# Mutating an antibody Fv against rice glutaredoxin-S5

The target was the glutaredoxin domain of monothiol glutaredoxin-S5 from Oryza sativa subsp. japonica.

Target sequence: AAEVRRAVAESPVLVVGRRGCCLIHVVKRLLQGLGVNPAVHEVAGEAALKGVVPAGGEAAALPAVFVGGKLLGGLDRLMAVHISGELVPILKKAGALW

Starting Fv, with heavy (HC) and light (LC) chains each numbered sequentially: VH: QVQLVQSGAEVKKPGASVKVSCKASGYTFTGFFIHWVRQAPGQGLEWMGYINPGNGGTSYHQNFKDRVTMTRDTSISTAYMELSRLRSDDTAVYYCARGGRGEFGQSGLGIWGQGTTVTVSS VL: DIVMSQSPSSLSASVGDRVTITCKSSQSLLESFTNDNYLAWYQQKPGKSPKLLIYWASNRASGVPDRFSGSGSGTDFTLTISSLQPEDFATYYCQQSYKGATFGQGTKLEIK

Structure prediction before any mutation:
Amino acid sequence: AAEVRRAVAESPVLVVGRRGCCLIHVVKRLLQGLGVNPAVHEVAGEAALKGVVPAGGEAAALPAVFVGGKLLGGLDRLMAVHISGELVPILKKAGALW
Amino acid sequence: QVQLVQSGAEVKKPGASVKVSCKASGYTFTGFFIHWVRQAPGQGLEWMGYINPGNGGTSYHQNFKDRVTMTRDTSISTAYMELSRLRSDDTAVYYCARGGRGEFGQSGLGIWGQGTTVTVSS
Amino acid sequence: DIVMSQSPSSLSASVGDRVTITCKSSQSLLESFTNDNYLAWYQQKPGKSPKLLIYWASNRASGVPDRFSGSGSGTDFTLTISSLQPEDFATYYCQQSYKGATFGQGTKLEIK
């Protein structure tokens, strides 16, 4: 949890995923296609997100994408904000794009 | 701490090239764009372009597009700006800069190198 | 290209004065999805690198005294120093970051 919290604070974009999960590659490729070089942090399971996301009742599913130190969501959420046209402005606001 | 440290002063003759380095430390180099800005004596700030260290992609201001090359070496966290076919009006201080000092989402250039003086004279 | 025009080019003022510097862009700097203006203000003292004062038009950067404030939206922006101090002698630049990162021509502030 401490390692993930530090990585979230240090990276404009961070992908946290379960070791061996193929969806990490999908998320990474989407972001790279936009010109973003995300940090990737592999963990054993969702317990690594404890204390990193709000204790708000939503289960923090892996892979989890953080943009500008804030949880954006998983692959479904990433795709939704991309389709809406919001993702590039969000990435620029985080300093991951210019 | 986050910092950008630039190579030392250069004296060049017209027609030569100069390559200025900018070594980053204290953050993940490939996660932030590096910008180059110059300032001629007594003049304002002039944006030259940027590089995306993650993929090497660049964008150059039209005034420099035919003479500037921006590169990086990710293994040593260093960005480079090379300006060719130098002329006397290229005499300036050249800065590298990065967005946000570890703060997410800043649109400004919050981290600056110390500057590199390039003097072009016969 | 987005052209950034500052006014005035120079000014003299006394300690304690309220100082206003304006910056106009040739195009809107407002991002409608985030409602942010891609405009920054910098201070530069002789022989030193520029220092970021204001980002997203109105947010003070860390360590910047609260006498500095930014305002405006779209194409018209203002930097205000509410009570001028002797250390505020410097040149001030606005900068758009909507396309690239072009700067205004600068405003030299001299203390009387």

All structures and outcomes were computed predictions, and none was confirmed by experiment.

## Trial 1: HC G31N, HC F104P and LC F33Y

In the starting template, HC G31 grazed the target, HC F104 had no steady contact, and LC F33 lay against target residues G85, E86 and P89. Predicted binding was about the same, and the mutations were dropped. HC N31 and LC Y33 hydrogen-bonded to the target backbone at E10 and S84, respectively, perhaps offset by a lost bond from HC T30 to target N37.

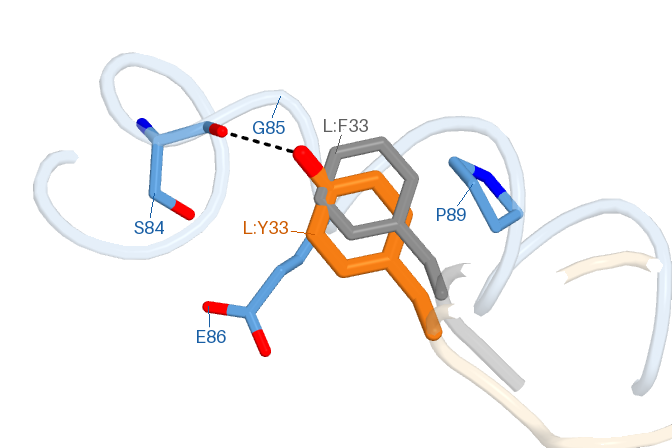
LC F33Y beside target S84, G85, E86 and P89, with the old side chain gray, the new orange and the target blue. Here and below, any dashes link polar atoms that lie close in one sampled model; the discussion ignores those that don't recur across predictions.

## Trial 2: HC T30H and HC G105W

HC T30 hydrogen-bonded to target N37, while HC G105 brushed K93 to G95. The variant was probably a poorer predicted binder. Histidine kept a bond to N37, and tryptophan spread over A9 to P12, G68 and A94. The pose shifted, suggesting that the indole could not fit without moving the antibody.

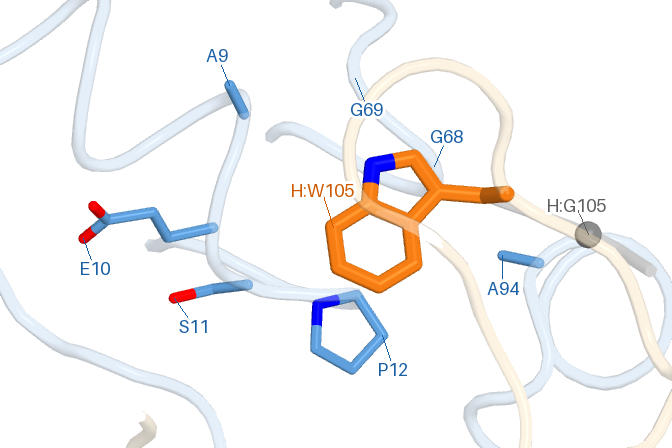
HC G105W with target A9 to P12, G68, G69 and A94.

## Trial 3: HC H35R and LC A101F

HC H35 rested against target W98, which LC A101 touched lightly. The pair was predicted to impair binding severely. No reliable pose emerged, possibly because added charge or bulk disrupted the pocket around W98.

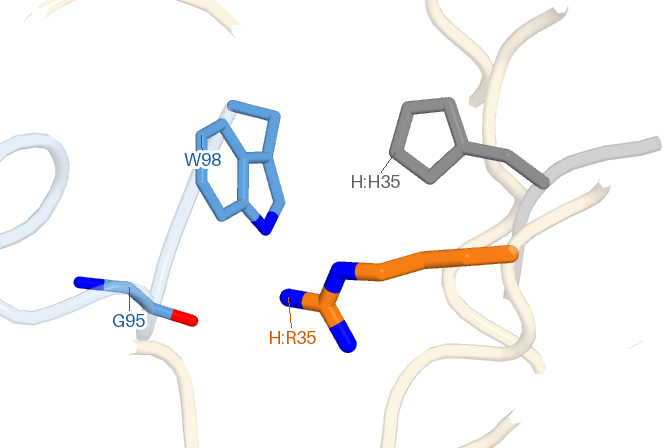
HC H35R near target G95 and W98.

## Trial 4: HC F104P, HC Q106I and HC G108A

Within CDR-H3, HC F104 lacked a steady partner, HC Q106 skimmed target K93, and HC G108 grazed W98. This design was predicted to bind better and became the template. HC P104 met target A9 and S11, HC I106 formed a backbone-to-backbone hydrogen bond with A94, and LC Y38 engaged P89, K92 and K93. Proline and alanine restrict the backbone more than the residues they replaced, so the mutations may together have steadied the loop.

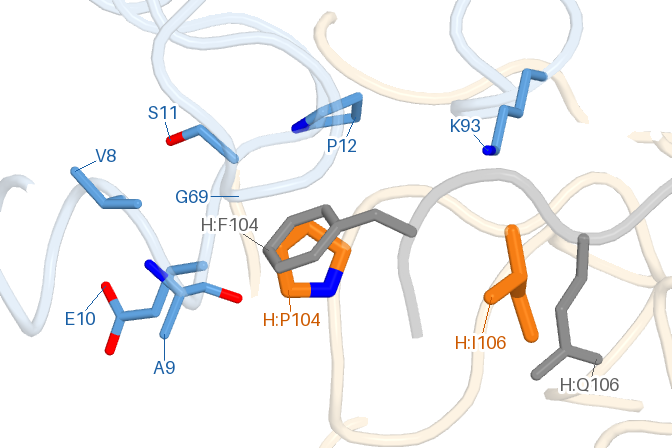
HC F104P and HC Q106I with target V8 to P12, G69 and K93.

## Trial 5: HC P104F and LC F33Y

HC P104 contacted target A9 and S11, and LC F33 leaned on E86. The score scarcely moved, and the template stayed. HC F104 only brushed A9, while LC Y33 added P89. Either proline mattered little alone or the tyrosine compensated.

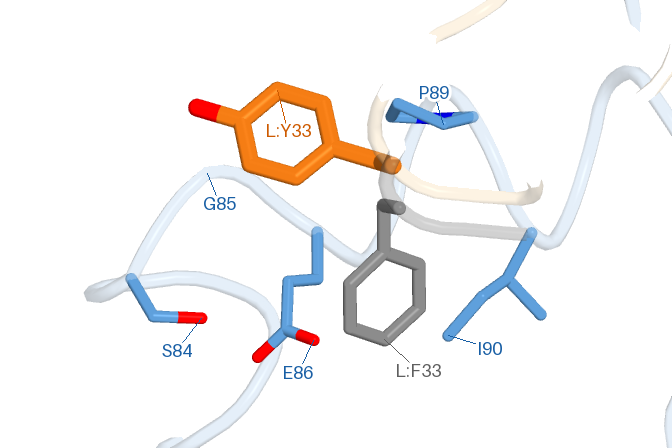
LC F33Y beside target S84 to E86, P89 and I90.

## Trial 6: HC F33I and HC P104W

HC F33 covered target L97 and W98, and HC P104 sat against A9 and S11. The variant was far inferior by the score. Isoleucine retained W98 but lost L97, and tryptophan lay on G68 to K70 instead. Losing an aromatic face beside W98, enlarging CDR-H3, or both could have been responsible.

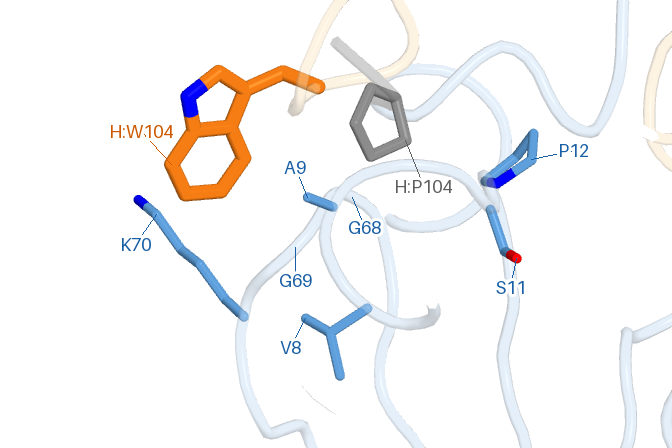
HC P104W with target A9, S11 and G68 to K70.

## Trial 7: HC L109F, LC F33R and LC W56Y

HC L109 touched target W98, LC F33 touched E86, and LC W56 touched K93. The mutations probably impaired predicted binding. HC F109 and LC Y56 kept their partners, the latter adding a bond to the K93 backbone. LC R33 reached G85 and P89 but formed no salt bridge with E86. Elsewhere LC T34 lost K93, though these mixed changes offered no clear explanation.

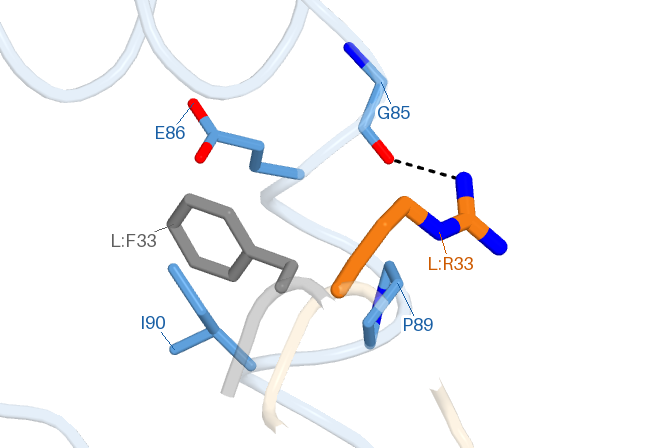
LC F33R near target G85, E86, P89 and I90.

## Trial 8: HC E103N, HC I106G and LC F33Y

HC E103 grazed target A9, HC I106 bonded to the A94 backbone, and LC F33 contacted E86. The design was predicted to bind far worse and could not be placed with confidence. Since LC F33Y had been tolerated before, the CDR-H3 mutations were the likelier cause, perhaps through glycine loosening the loop.

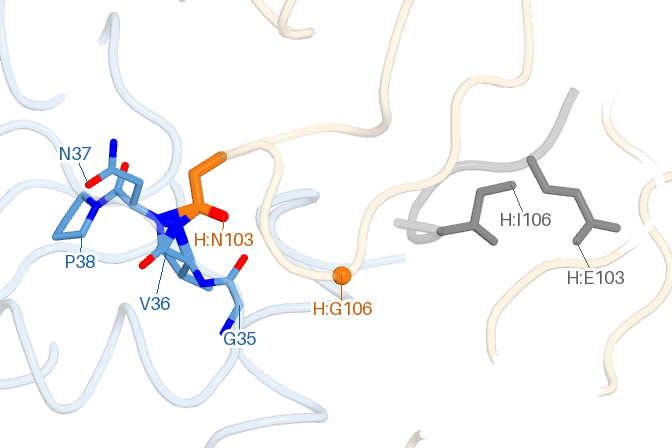
HC E103N and HC I106G near target G35 to P38, with the old binder superimposed on the new pose.

## Trial 9: HC Y50M, HC N52D and LC Y98W

HC Y50 flanked target W98, HC N52 hydrogen-bonded to the G35 backbone, and the LC Y98 backbone bonded to K92. The result was a much poorer predicted binder. HC M50 and LC W98 kept their partners, but HC D52 lost its bond and HC F33 lost target L97. Aspartate lacks asparagine's side-chain hydrogen-bond donor, a plausible cause that this trial did not isolate.

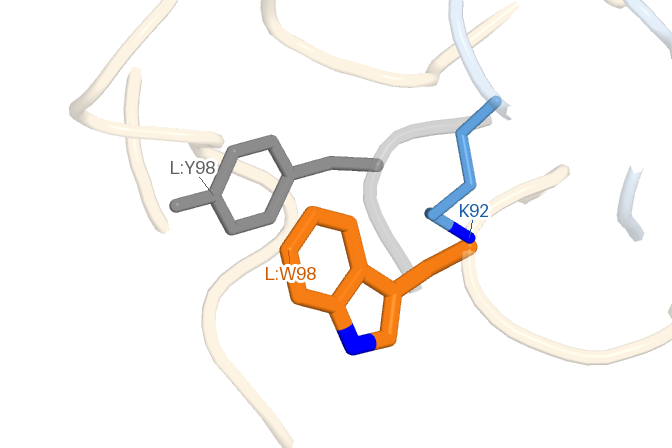
LC Y98W beside target K92.

## Trial 10: HC I106Q and HC A108T

HC I106 paired with the backbone of target A94, and HC A108 just reached W98. Predicted binding held level, so neither mutation was kept. HC Q106 bonded backbone to backbone with G95 instead and contacted G68 and A94, suggesting that isoleucine was not essential.

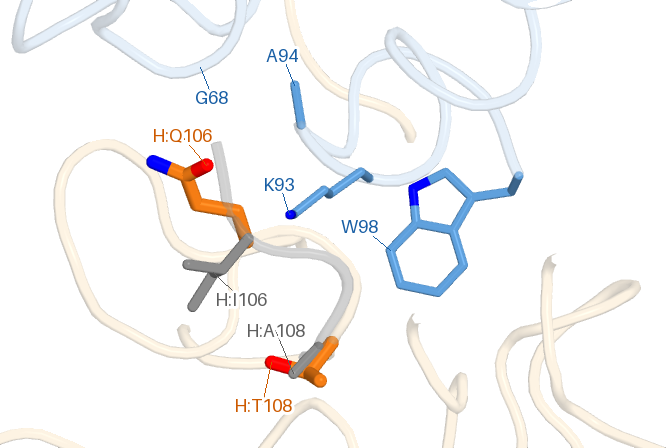
HC I106Q and HC A108T with target G68, K93, A94 and W98.

## Trial 11: LC F33Y and LC D36E

In CDR-L1, LC F33 lay on target E86 and LC D36 formed a salt bridge with K93. The pair was predicted to improve binding slightly and entered the template. Tyrosine bonded to the S84 backbone and covered G85, E86 and P89, while glutamate preserved the salt bridge. The added hydroxyl and longer acid may jointly have fitted this target helix better.

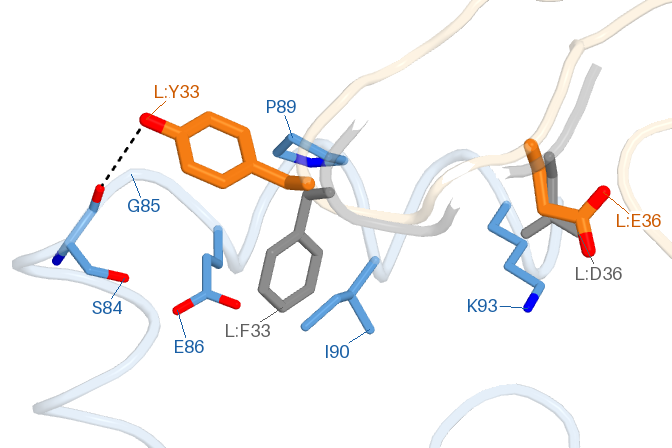
LC F33Y and LC D36E along target S84 to E86, P89, I90 and K93.

## Trial 12: HC G99P and HC R101L

HC G99 lightly touched target W98, and HC R101 had no stable contact. The variant scored about the same and was set aside. Proline settled against W98 and leucine against E10 and S11, but lost hydrogen bonds from HC T30 and LC G100 may have cancelled any gain.

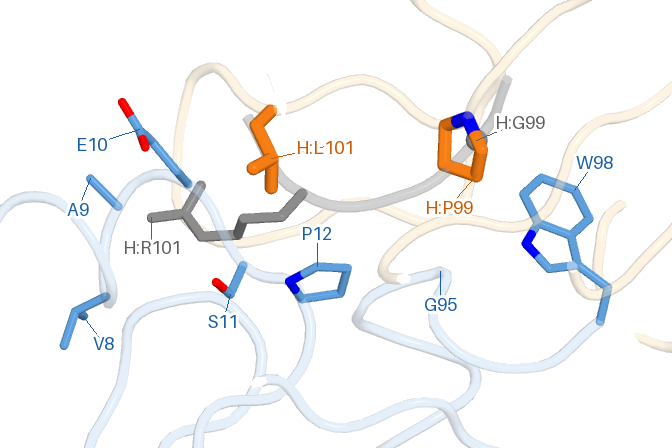
HC R101L and HC G99P with target V8 to P12, G95 and W98.

## Trial 13: HC G100A and LC Y33F

HC G100 skimmed target W98, while LC Y33 bonded to S84 and covered G85, E86 and P89. Predicted binding was essentially unchanged, and the template stood. Alanine made no steady contact, and phenylalanine kept the packing without the S84 bond, implying that the hydroxyl contributed little.

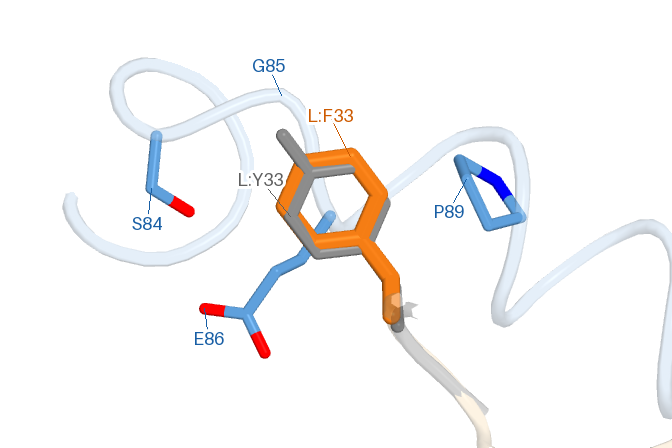
LC Y33F beside target S84 to E86 and P89.

## Trial 14: HC G99Q and LC Y38W

HC G99 bordered target W98, while LC Y38 bonded to the P89 backbone and touched K92 and K93. The design was comparable by the score and was not adopted. Glutamine contacted G95 and W98 and bonded to the L97 backbone, whereas tryptophan gave up the P89 bond. The effects may have balanced.

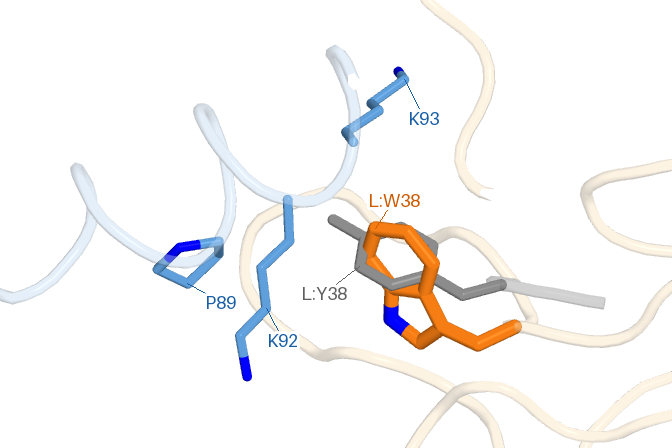
LC Y38W with target P89, K92 and K93.

## Trial 15: HC G31N and HC G99P

HC G31 made glancing contact with target P12 and N37, as HC G99 did with W98. The variant was a slightly better predicted binder and became the template. Asparagine hydrogen-bonded to S11 and the E10 backbone, and proline rested on W98, apparently filling space at no cost to other contacts. Each had appeared in a neutral combination, so neither could take sole credit.

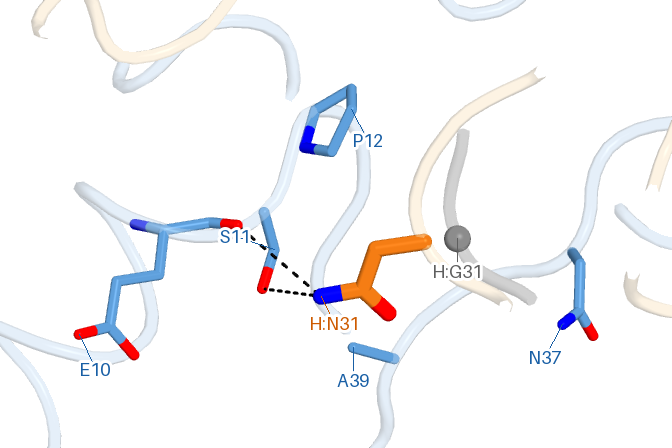
HC G31N with target E10 to P12, N37 and A39.

## Trial 16: HC P99E and HC I106Q

HC P99 abutted target W98, and HC I106 bonded to the A94 backbone. The design was predicted to bind worse. Glutamate contacted G95 and W98, but HC Q106 and HC S107 lacked the backbone bonds to A94 and K93. Glutamine had been tolerated at both mutated positions, so a negative charge beside W98 was the likelier culprit.

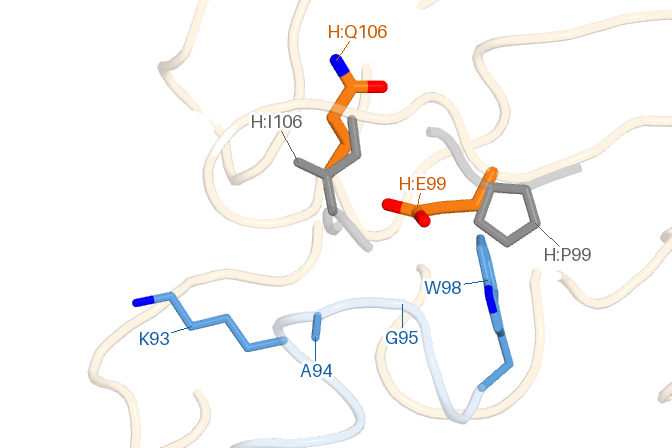
HC P99E and HC I106Q with target K93 to G95 and W98.

## The final design and what the predictions favor

The best design came from trial 15 and carried HC G31N, G99P, F104P, Q106I and G108A, with LC F33Y and D36E. It was predicted to bind far better than the starting Fv, through a confidently modelled interface.

Final sequence: VH: QVQLVQSGAEVKKPGASVKVSCKASGYTFTNFFIHWVRQAPGQGLEWMGYINPGNGGTSYHQNFKDRVTMTRDTSISTAYMELSRLRSDDTAVYYCARPGRGEPGISALGIWGQGTTVTVSS VL: DIVMSQSPSSLSASVGDRVTITCKSSQSLLESYTNENYLAWYQQKPGKSPKLLIYWASNRASGVPDRFSGSGSGTDFTLTISSLQPEDFATYYCQQSYKGATFGQGTKLEIK

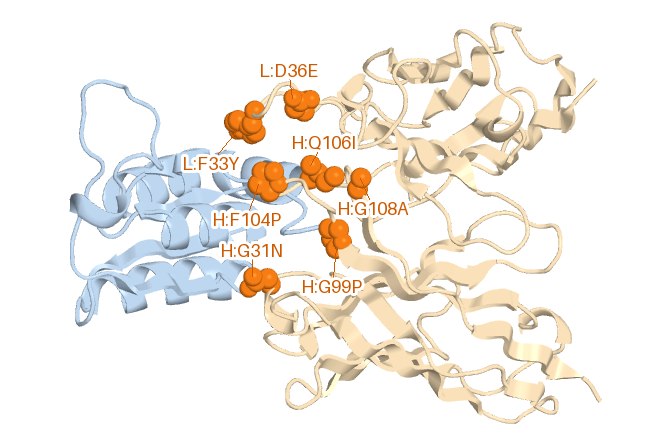
The final complex, with the target pale blue, the binder pale orange and the mutated side chains as orange spheres.

The predictions favor an uncharged, largely aromatic and aliphatic pocket for target W98, built from HC F33, H35, Y50, P99 and L109 with LC S97 and A101. Along the target helix bearing P89 and K93, they favor aromatic rings at LC 33, 38 and 56, and an acid at LC 36 to pair with K93. Asparagines at HC 31 and 52 supply hydrogen bonds around target E10 and G35. CDR-H3 appears to benefit from restraint, with HC 106 and 107 bonding through their backbones to target A94 and K93.

The features to avoid, all inferred from combined mutations, are charge or much added bulk around target W98, loss of the rings at HC 33 and 50, aspartate at HC 52, tryptophan at HC 104 or 105, and glycine at HC 106. Extra contacts alone often brought no predicted gain.